Variants of an antibody Fv against ribosomal protein bS16c

The starting design is an antibody Fv whose heavy and light chains sit across strand, loop and helical residues of its target, the eukaryotic small ribosomal subunit protein bS16c. All structures and binding changes here are computed, and none has been measured.

Target sequence: MIKLRLKKYGRKGQPCYRIVAMDSRTKRDGRSLEELGFYNPMTDETHLKIKPIITWLKQGAQPSETVTNIFTKAKIFDQL

Starting design: VH: EVQLVQSGAEVKKPGSSVKVSCKASGGGFYVYIISWVRQAPGQGLEWMGGIIIHSGTANYAQKFQGRVTITADESTSTAYMELSSLRSEDTAVYYCARANVLTHVLKIWGQGTLVTVSS VL: NFMLTQPHSVSESPGKTVTISCTRSSGSIRSNGVYWYQQRPGSAPTTVIIRNGYRASGVPDRFSGSIDSSSNSASLTISGLKTEDEADYYCQSYDDSVNAVVFGGGTKLTVL

Modelled complex:
């Protein structure tokens, strides 16, 4: 089962997140299948790669609750 | 590195329409909004609306609902703003700006397009 | 629907500190981010402060932003004023209830 989830990056006190496609059996710090975007809560920088996101969603990948909220605000699901 | 280039200045008569273009270069694989902001001479910034380029979903300020139409052509990375039923108070510089789809911060601005409405 | 209110003008001498306020009329100033823009005459606006007081890339560290929940306002503070800081300044937030960007009325900063 492929999940779309946030993977934490950055240093202590300055977290950054990548949105990644991962196998649900992979450990949190394990290898992601593909990087789909980037979110920095300190700078509000948000980048979503539309084509790979749509491809993974059409293949049945399951976004986490947080990723689902991000995609909803960005109107990603409207493009399915 | 991302740039927004707008169409040239226009002089229009009351009651007519104007369509301003905004071409984006670079950054096209991310989801973003093109917002339209106008500024009358000596006045502040006024948000008119915006469009999510990849979905074609547009939102409008209530003041302009029914008079403004915002569209996009993803294949050319170009957004358009059309304002109808022009009046002299619509004389302004019209900016496009690239907005973050979640935060709506306007980090990249076009050069502006002067639209003059006069008899 | 809320408004953002700024003073019409502020002035201060070079080397001094100025603070520009941005007060939200209804709902909490913390509901959404507050952003600040600088506009010099004849130019498009540029971003100065991104949410929670962080500076945009390339902005001098003498620019800072803050939020005060008790007065329901945001503030832009410019220390060590330079003549090049003379510009119009706008705050901006977002109204989720109507999916609309909201600008403050703008503040003209004069450096005397």
């Amino acid at each position: 089962m492929i999940k779309l989830r946030l993977k934490k990056y950055g240093r202590k006190g300055q977290p950054c997140y990548r949105i990644v496609a991962m196998d649900s059996r992979t450990k949190r710090d394990g290898r992601s299948l593909e990087e789909l975007g980037f979110y920095n809560p300190m700078t509000d920088e948000t980048h979503l790669k539309i084509k790979p996101i749509i491809t993974w969603l059409k293949q049945g990948a399951q976004p986490s609750e947080t990723v689902t909220n991000i995609f909803t605000k960005a109107k990603i699901f409207d493009q399915l | 590195e991302v740039q927004l280039v707008q169409s040239g200045a226009e002089v229009k008569k009351p009651g007519s329409s104007v369509k301003v273009s905004c071409k984006a270069s670079g950054g096209g694989f991310y989801v973003y909004i093109i917002s339209w902001v106008r500024q009358a001479p000596g006045q502040g910034l006024e948000w008119m609306g915006g469009i999510i380029i990849h979905s074609g979903t547009a939102n409008y300020a209530q003041k302009f609902q029914g008079r403004v139409t915002i569209t996009a052509d993803e294949s050319t990375s170009t957004a358009y703003m059309e304002l109808s039923s022009l009046r002299s108070e619509d004389t302004a510089v019209y900016y496009c700006a690239r907005a973050n789809v979640l935060t709506h911060v306007l980090k990249i601005w076009g050069q502006g397009t002067l639209v003059t409405v006069s008899s | 629907n809320f408004m953002l209110t700024q003073p019409h003008s502020v002035s201060e001498s070079p080397g001094k500190t100025v603070t520009i306020s941005c007060t939200r009329s209804s709902g909490s100033i913390r509901s959404n981010g507050v952003y600040w823009y600088q506009q010099r005459p004849g130019s498009a606006p540029t971003t100065v402060i991104i949410r929670n007081g962080y500076r945009a890339s390339g902005v001098p560290d003498r620019f800072s932003g803050s939020i005060d929940s008790s007065s329901n306002s945001a503030s832009l503070t410019i220390s060590g004023l330079k003549t090049e800081d003379e510009a119009d300044y706008y705050c901006q937030s977002y109204d989720d209830s109507v999916n609309a960007v909201v600008f403050g009325g703008g503040t003209k900063l004069t450096v005397l």

Numbering runs sequentially along each chain rather than by an antibody scheme. In CDR-H1, heavy Phe29 and Val31 form backbone hydrogen bonds with target Ile50 and Leu48. CDR-H2 rests on target Ile50, Lys75 and Gln79, while CDR-H3 meets target Asp44, Thr46, Lys73 and Ala74. The light chain covers target Met42 to Asp44. This design is the current lead until a variant outranks it.

Round 1 makes heavy T103K in CDR-H3, and predicted affinity is similar to that of the current lead. Lysine lies against target Asp44 as threonine does, but brings its positive charge near target Lys73, which may offset the contacts gained elsewhere. The edit is not kept.

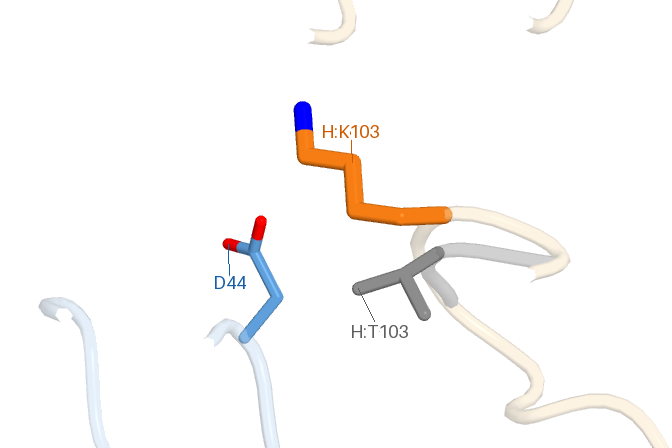
Heavy T103K is shown beside target Asp44, with the old side chain gray, the new one orange and the target blue. Dashes in these pictures mark polar contacts in a single prediction; the discussion ignores those that don't recur across predictions.

Round 2 pairs heavy V31M with light Y54W, which are predicted to make the Fv bind worse. In the current lead, heavy Val31 sits against target Leu48 and Ile50, and light Tyr54 against target Met42. Both replacements are bulkier, but the variant has no reliable modelled pose, and neither edit can be blamed alone. Both are dropped.

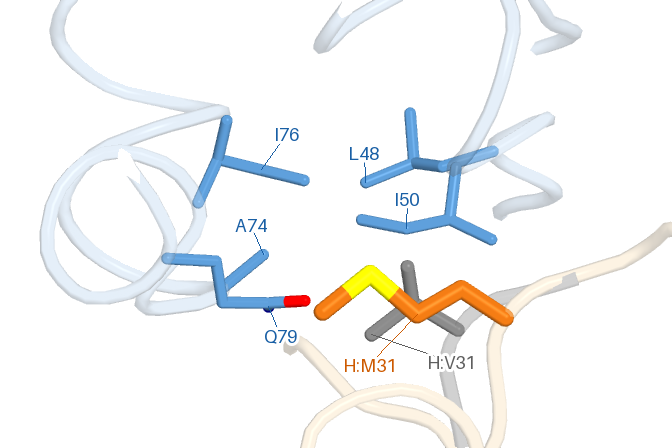
Heavy V31M is shown among target Leu48, Ile50, Ala74, Ile76 and Gln79.

Bearing light R51N and Y54V in round 3, the Fv is expected to bind less strongly. These CDR-L2 edits remove the arginine that forms a salt bridge with target Asp44 and the ring that covers target Met42. The new contacts cannot be placed with confidence, and the pair is set aside.

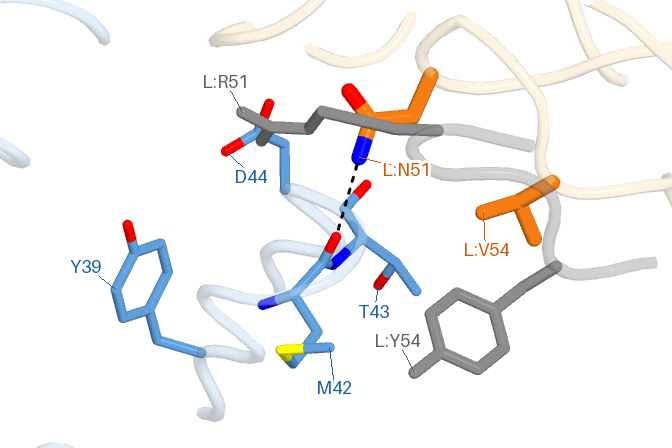
Light R51N and Y54V are shown with target Tyr39, Met42, Thr43 and Asp44.

In round 4, modelling suggests that light Y54E costs the Fv affinity. A charged glutamate is plausibly a poor substitute for an aromatic ring against the nonpolar target Met42, though no dependable pose shows this. The tyrosine stays.

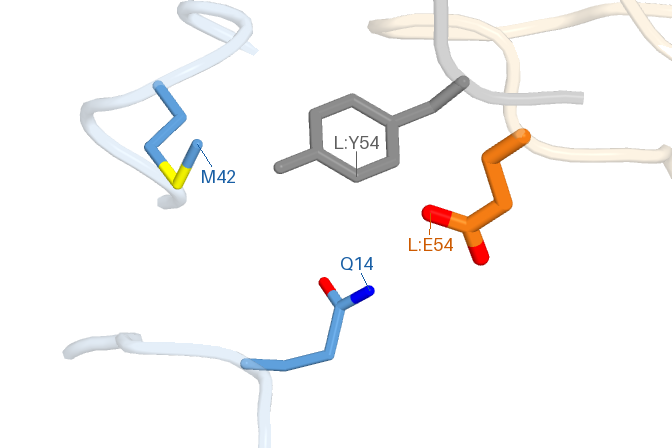
Light Y54E is shown with target Gln14 and Met42.

Round 5 makes heavy F29S, with predicted affinity about level with the current lead. Serine keeps the hydrogen bond to target Ile50, which joins the two backbones and so needs no ring. The edit is not adopted.

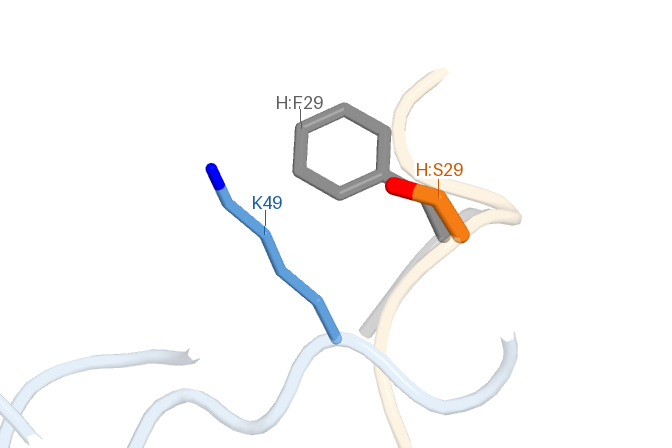
Heavy F29S is shown near target Lys49.

In round 6, heavy F29W makes little difference to predicted binding. Tryptophan preserves the same backbone bond and reaches target Lys51, while heavy His54 gains contacts with target Ala74, Lys75 and Gln79. These additions bring no clear benefit, and the current lead stands.

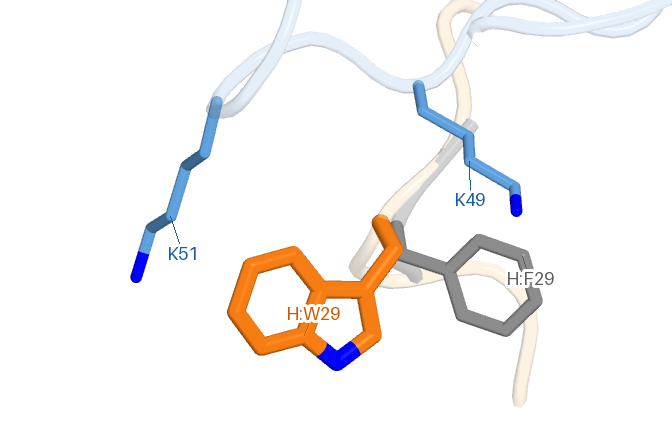
Heavy F29W is shown near target Lys49 and Lys51.

With heavy F29V and H54N in round 7, the Fv is predicted to bind less strongly. No trustworthy pose emerges. Since heavy position 29 tolerates both serine and tryptophan, replacing heavy His54, which rests on target Ile50, is the likelier cause, but the pair does not isolate it. Neither edit is kept.

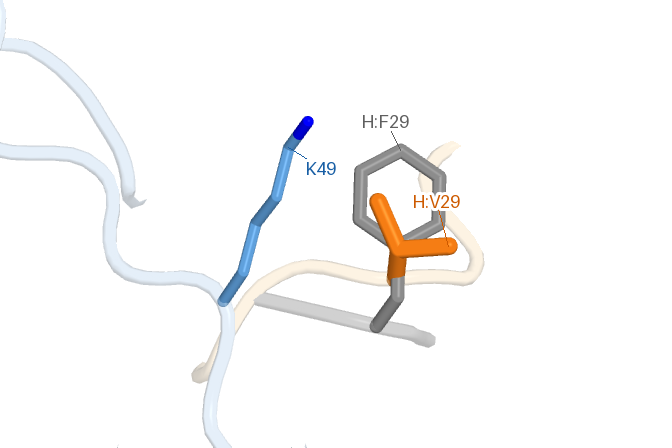
Heavy F29V is shown near target Lys49.

In round 8, modelling suggests that heavy I52F gains affinity for the Fv. Isoleucine in this CDR-H2 position touches target Lys75, whereas phenylalanine also covers target Ala74, and heavy Thr57 gains a hydrogen bond to target Asp78. The broad ring probably fits this helix end better. The variant becomes the current lead.

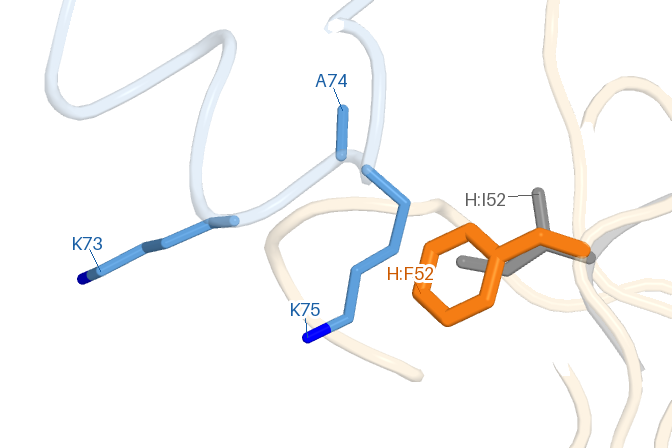
Heavy I52F is shown with target Lys73, Ala74 and Lys75.

Round 9 combines heavy F29D with the reversion F52I, and predicted affinity is lower. Aspartate only grazes the target and loses the backbone bond to target Ile50. Isoleucine gives up target Ala74, and the heavy Thr57 bond disappears. Either edit could be responsible, and a new salt bridge from heavy Lys107 to target Glu45 does not appear to compensate. Both are discarded.

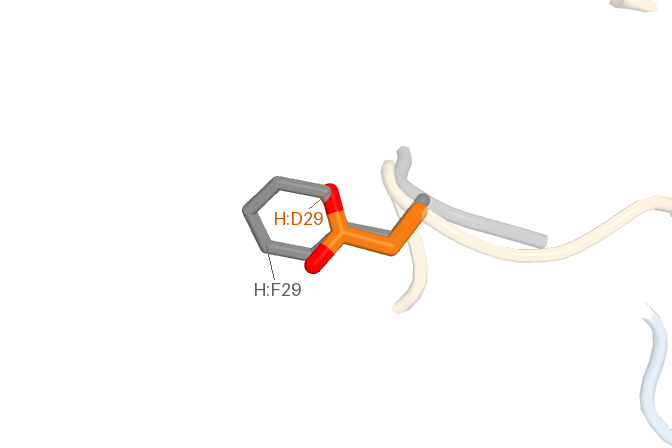
Heavy F29D is shown with no target residue close enough to draw.

In round 10, heavy F52M and S55F make predicted binding worse. Methionine still covers target Ala74 and Lys75, and the new phenylalanine reaches target Ile50 and Gln79 from a position that had little contact. The loss of the heavy Thr57 bond to target Asp78 may outweigh this packing, though the two edits cannot be separated. The current lead is unchanged.

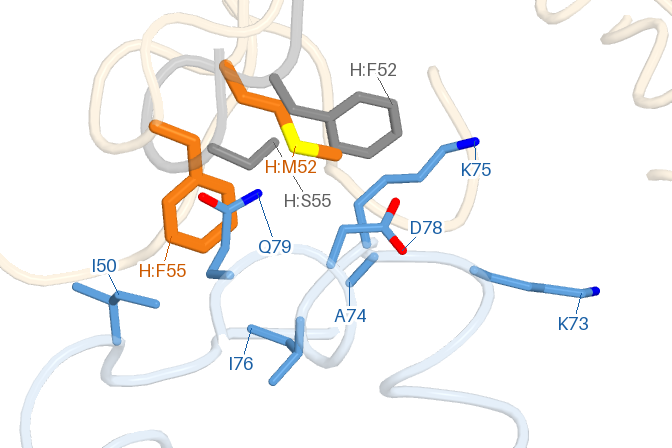
Heavy F52M and S55F are shown with target residues including Ile50, Ala74, Lys75, Asp78 and Gln79.

Carrying heavy H54W in round 11, the Fv is expected to bind less strongly. In the current lead, heavy His54 hydrogen bonds to the backbone of target Ala74 and, through its own backbone, to target Gln79. Tryptophan spreads onto target Lys75 and Ile76 but makes neither bond, suggesting that polar fit matters more than bulk here. Histidine stays.

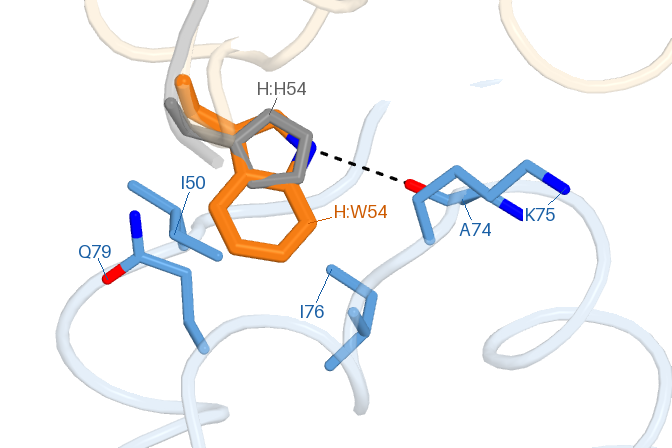
Heavy H54W is shown among target Ile50, Ala74, Lys75, Ile76 and Gln79.

In round 12, modelling indicates that the Fv loses affinity upon heavy H54I. Isoleucine nestles among target Ile50, Ile54 and Ile76, yet forfeits the same hydrogen bonds, and the heavy Thr57 bond goes too. Hydrophobic contact again seems a poor exchange, and the edit is dropped.

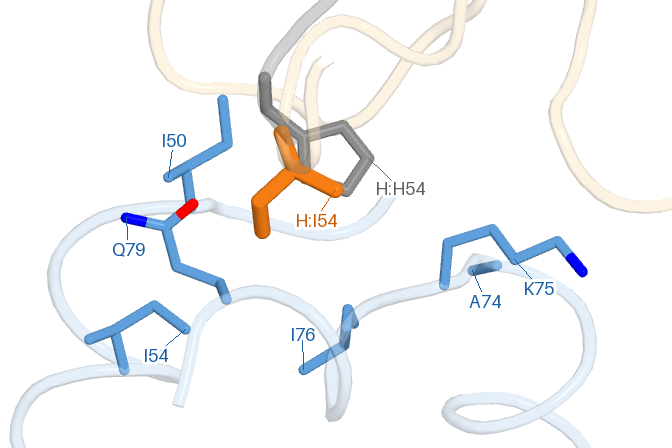
Heavy H54I is shown among target Ile50, Ile54, Ala74, Lys75, Ile76 and Gln79.

Round 13 makes heavy F29E, and predicted affinity is higher than that of the current lead. Glutamate makes the same backbone bond to target Ile50 as phenylalanine, so the contacts do not explain the gain. Longer-range attraction to target Lys49 and Lys51 is possible, although the similarly charged aspartate fared worse in a pair that lost this bond. The variant, with heavy Glu29 and Phe52, becomes the current lead.

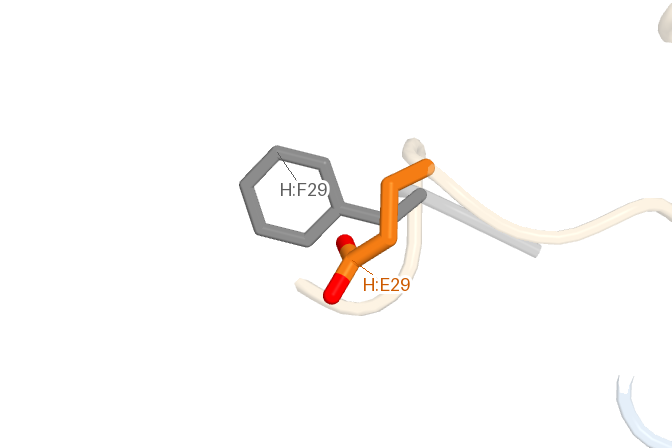
Heavy F29E is shown with no target residue within drawing distance.

In round 14, heavy N100F leaves predicted binding about the same. Asparagine in the current lead only brushes target Asp44, Glu45 and Thr46. Phenylalanine settles against target Glu45 while heavy Leu102 loses target Tyr39, perhaps an even trade. The edit is not carried forward.

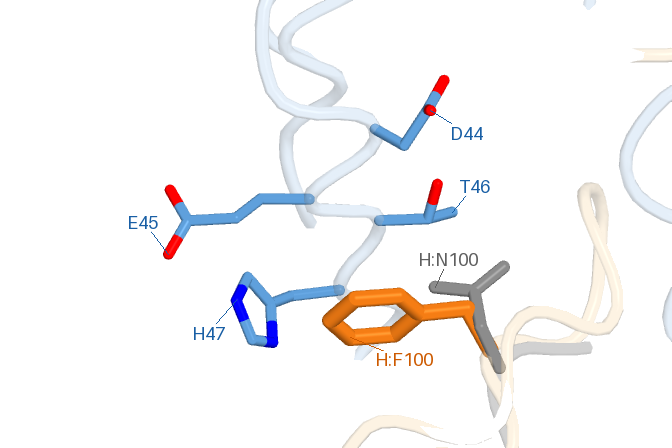
Heavy N100F is shown with target Asp44, Glu45, Thr46 and His47.

With heavy F52L in round 15, the Fv is predicted to bind less strongly. Leucine, like isoleucine, reaches target Lys75 but not Ala74. Heavy His54 also loses its bonds to the target backbone, and heavy Thr57 its bond to target Asp78. The ring thus appears to help position its CDR-H2 neighbours, and it is retained.

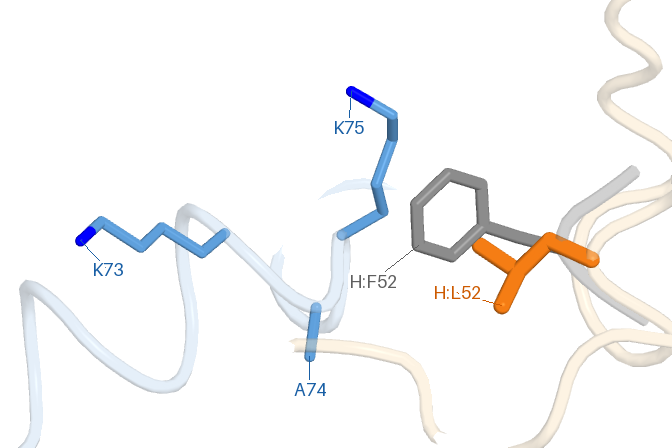
Heavy F52L is shown with target Lys73, Ala74 and Lys75.

In round 16, modelling suggests that heavy Y30V lowers affinity. Tyrosine lies along target His47, Leu48 and Lys49, while valine no longer reaches the lysine. The shorter side chain probably covers too little of this stretch, so tyrosine stays.

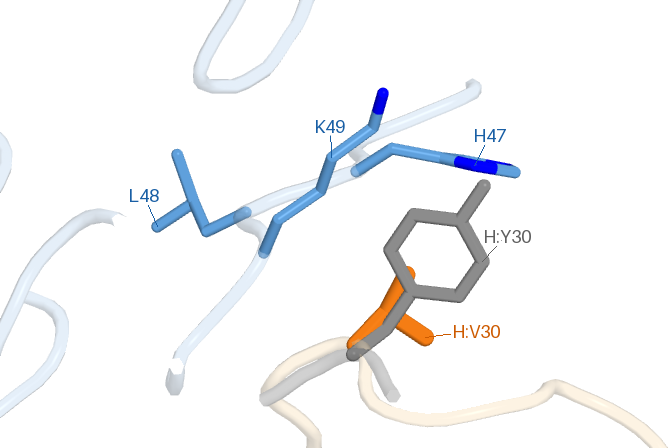
Heavy Y30V is shown with target His47, Leu48 and Lys49.

Round 17 combines heavy V105S with light R51Q, and predicted affinity is higher. Heavy Val105 has no steady target contact, whereas serine hydrogen bonds to target Asp44. Light Gln51 gives up the arginine's salt bridge to that aspartate, instead bonding to target Tyr39 and resting on target Pro41. Heavy Asn100 gains bonds to target Asp44 and Thr46, although some contacts lapse, including a bond from light Asn52 to the target Met42 backbone. The new polar network may more than replace the salt bridge, but neither edit can be credited alone. Both are kept.

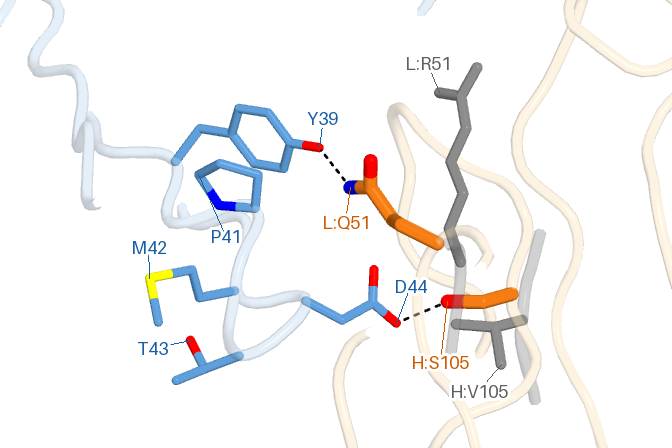
Heavy V105S and light R51Q are shown with target Tyr39, Pro41, Met42, Thr43 and Asp44.

The best design overall carries heavy F29E, I52F and V105S with light R51Q. It ranks far above the start in predicted binding, and its interface is modelled with confidence.

Final design: VH: EVQLVQSGAEVKKPGSSVKVSCKASGGGEYVYIISWVRQAPGQGLEWMGGIFIHSGTANYAQKFQGRVTITADESTSTAYMELSSLRSEDTAVYYCARANVLTHSLKIWGQGTLVTVSS VL: NFMLTQPHSVSESPGKTVTISCTRSSGSIRSNGVYWYQQRPGSAPTTVIIQNGYRASGVPDRFSGSIDSSSNSASLTISGLKTEDEADYYCQSYDDSVNAVVFGGGTKLTVL

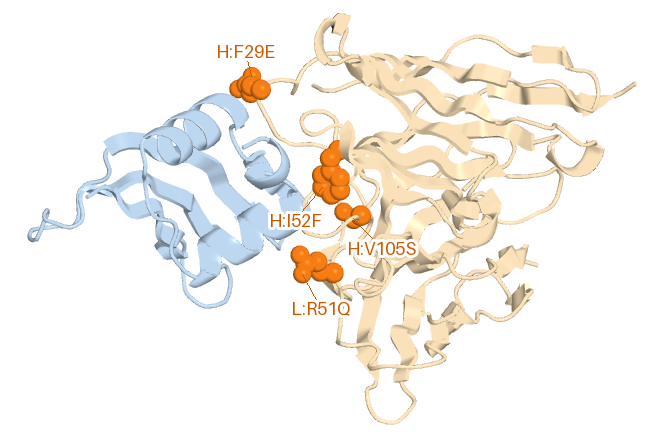
The whole final complex is shown with the target pale blue, the binder pale orange and the side chains that differ from the start as orange spheres.

The predictions favor a binder whose CDR-H1 pairs with the backbone of target Leu48 and Ile50, with glutamate at heavy 29, a long aromatic side chain at heavy 30 and valine retained at heavy 31. Against target Ala74 to Gln79, they favor phenylalanine at heavy 52, supported by hydrogen bonds from heavy His54 and Thr57. Around target Asp44 they favor small, neutral polar residues at heavy 100, 103 and 105, together with light Gln51 facing target Tyr39 and light Tyr54 covering target Met42. They disfavor aliphatic replacements at heavy 30 and 52, an acid at light 54, and hydrophobic bulk in CDR-H2 that adds contact at the expense of hydrogen bonds.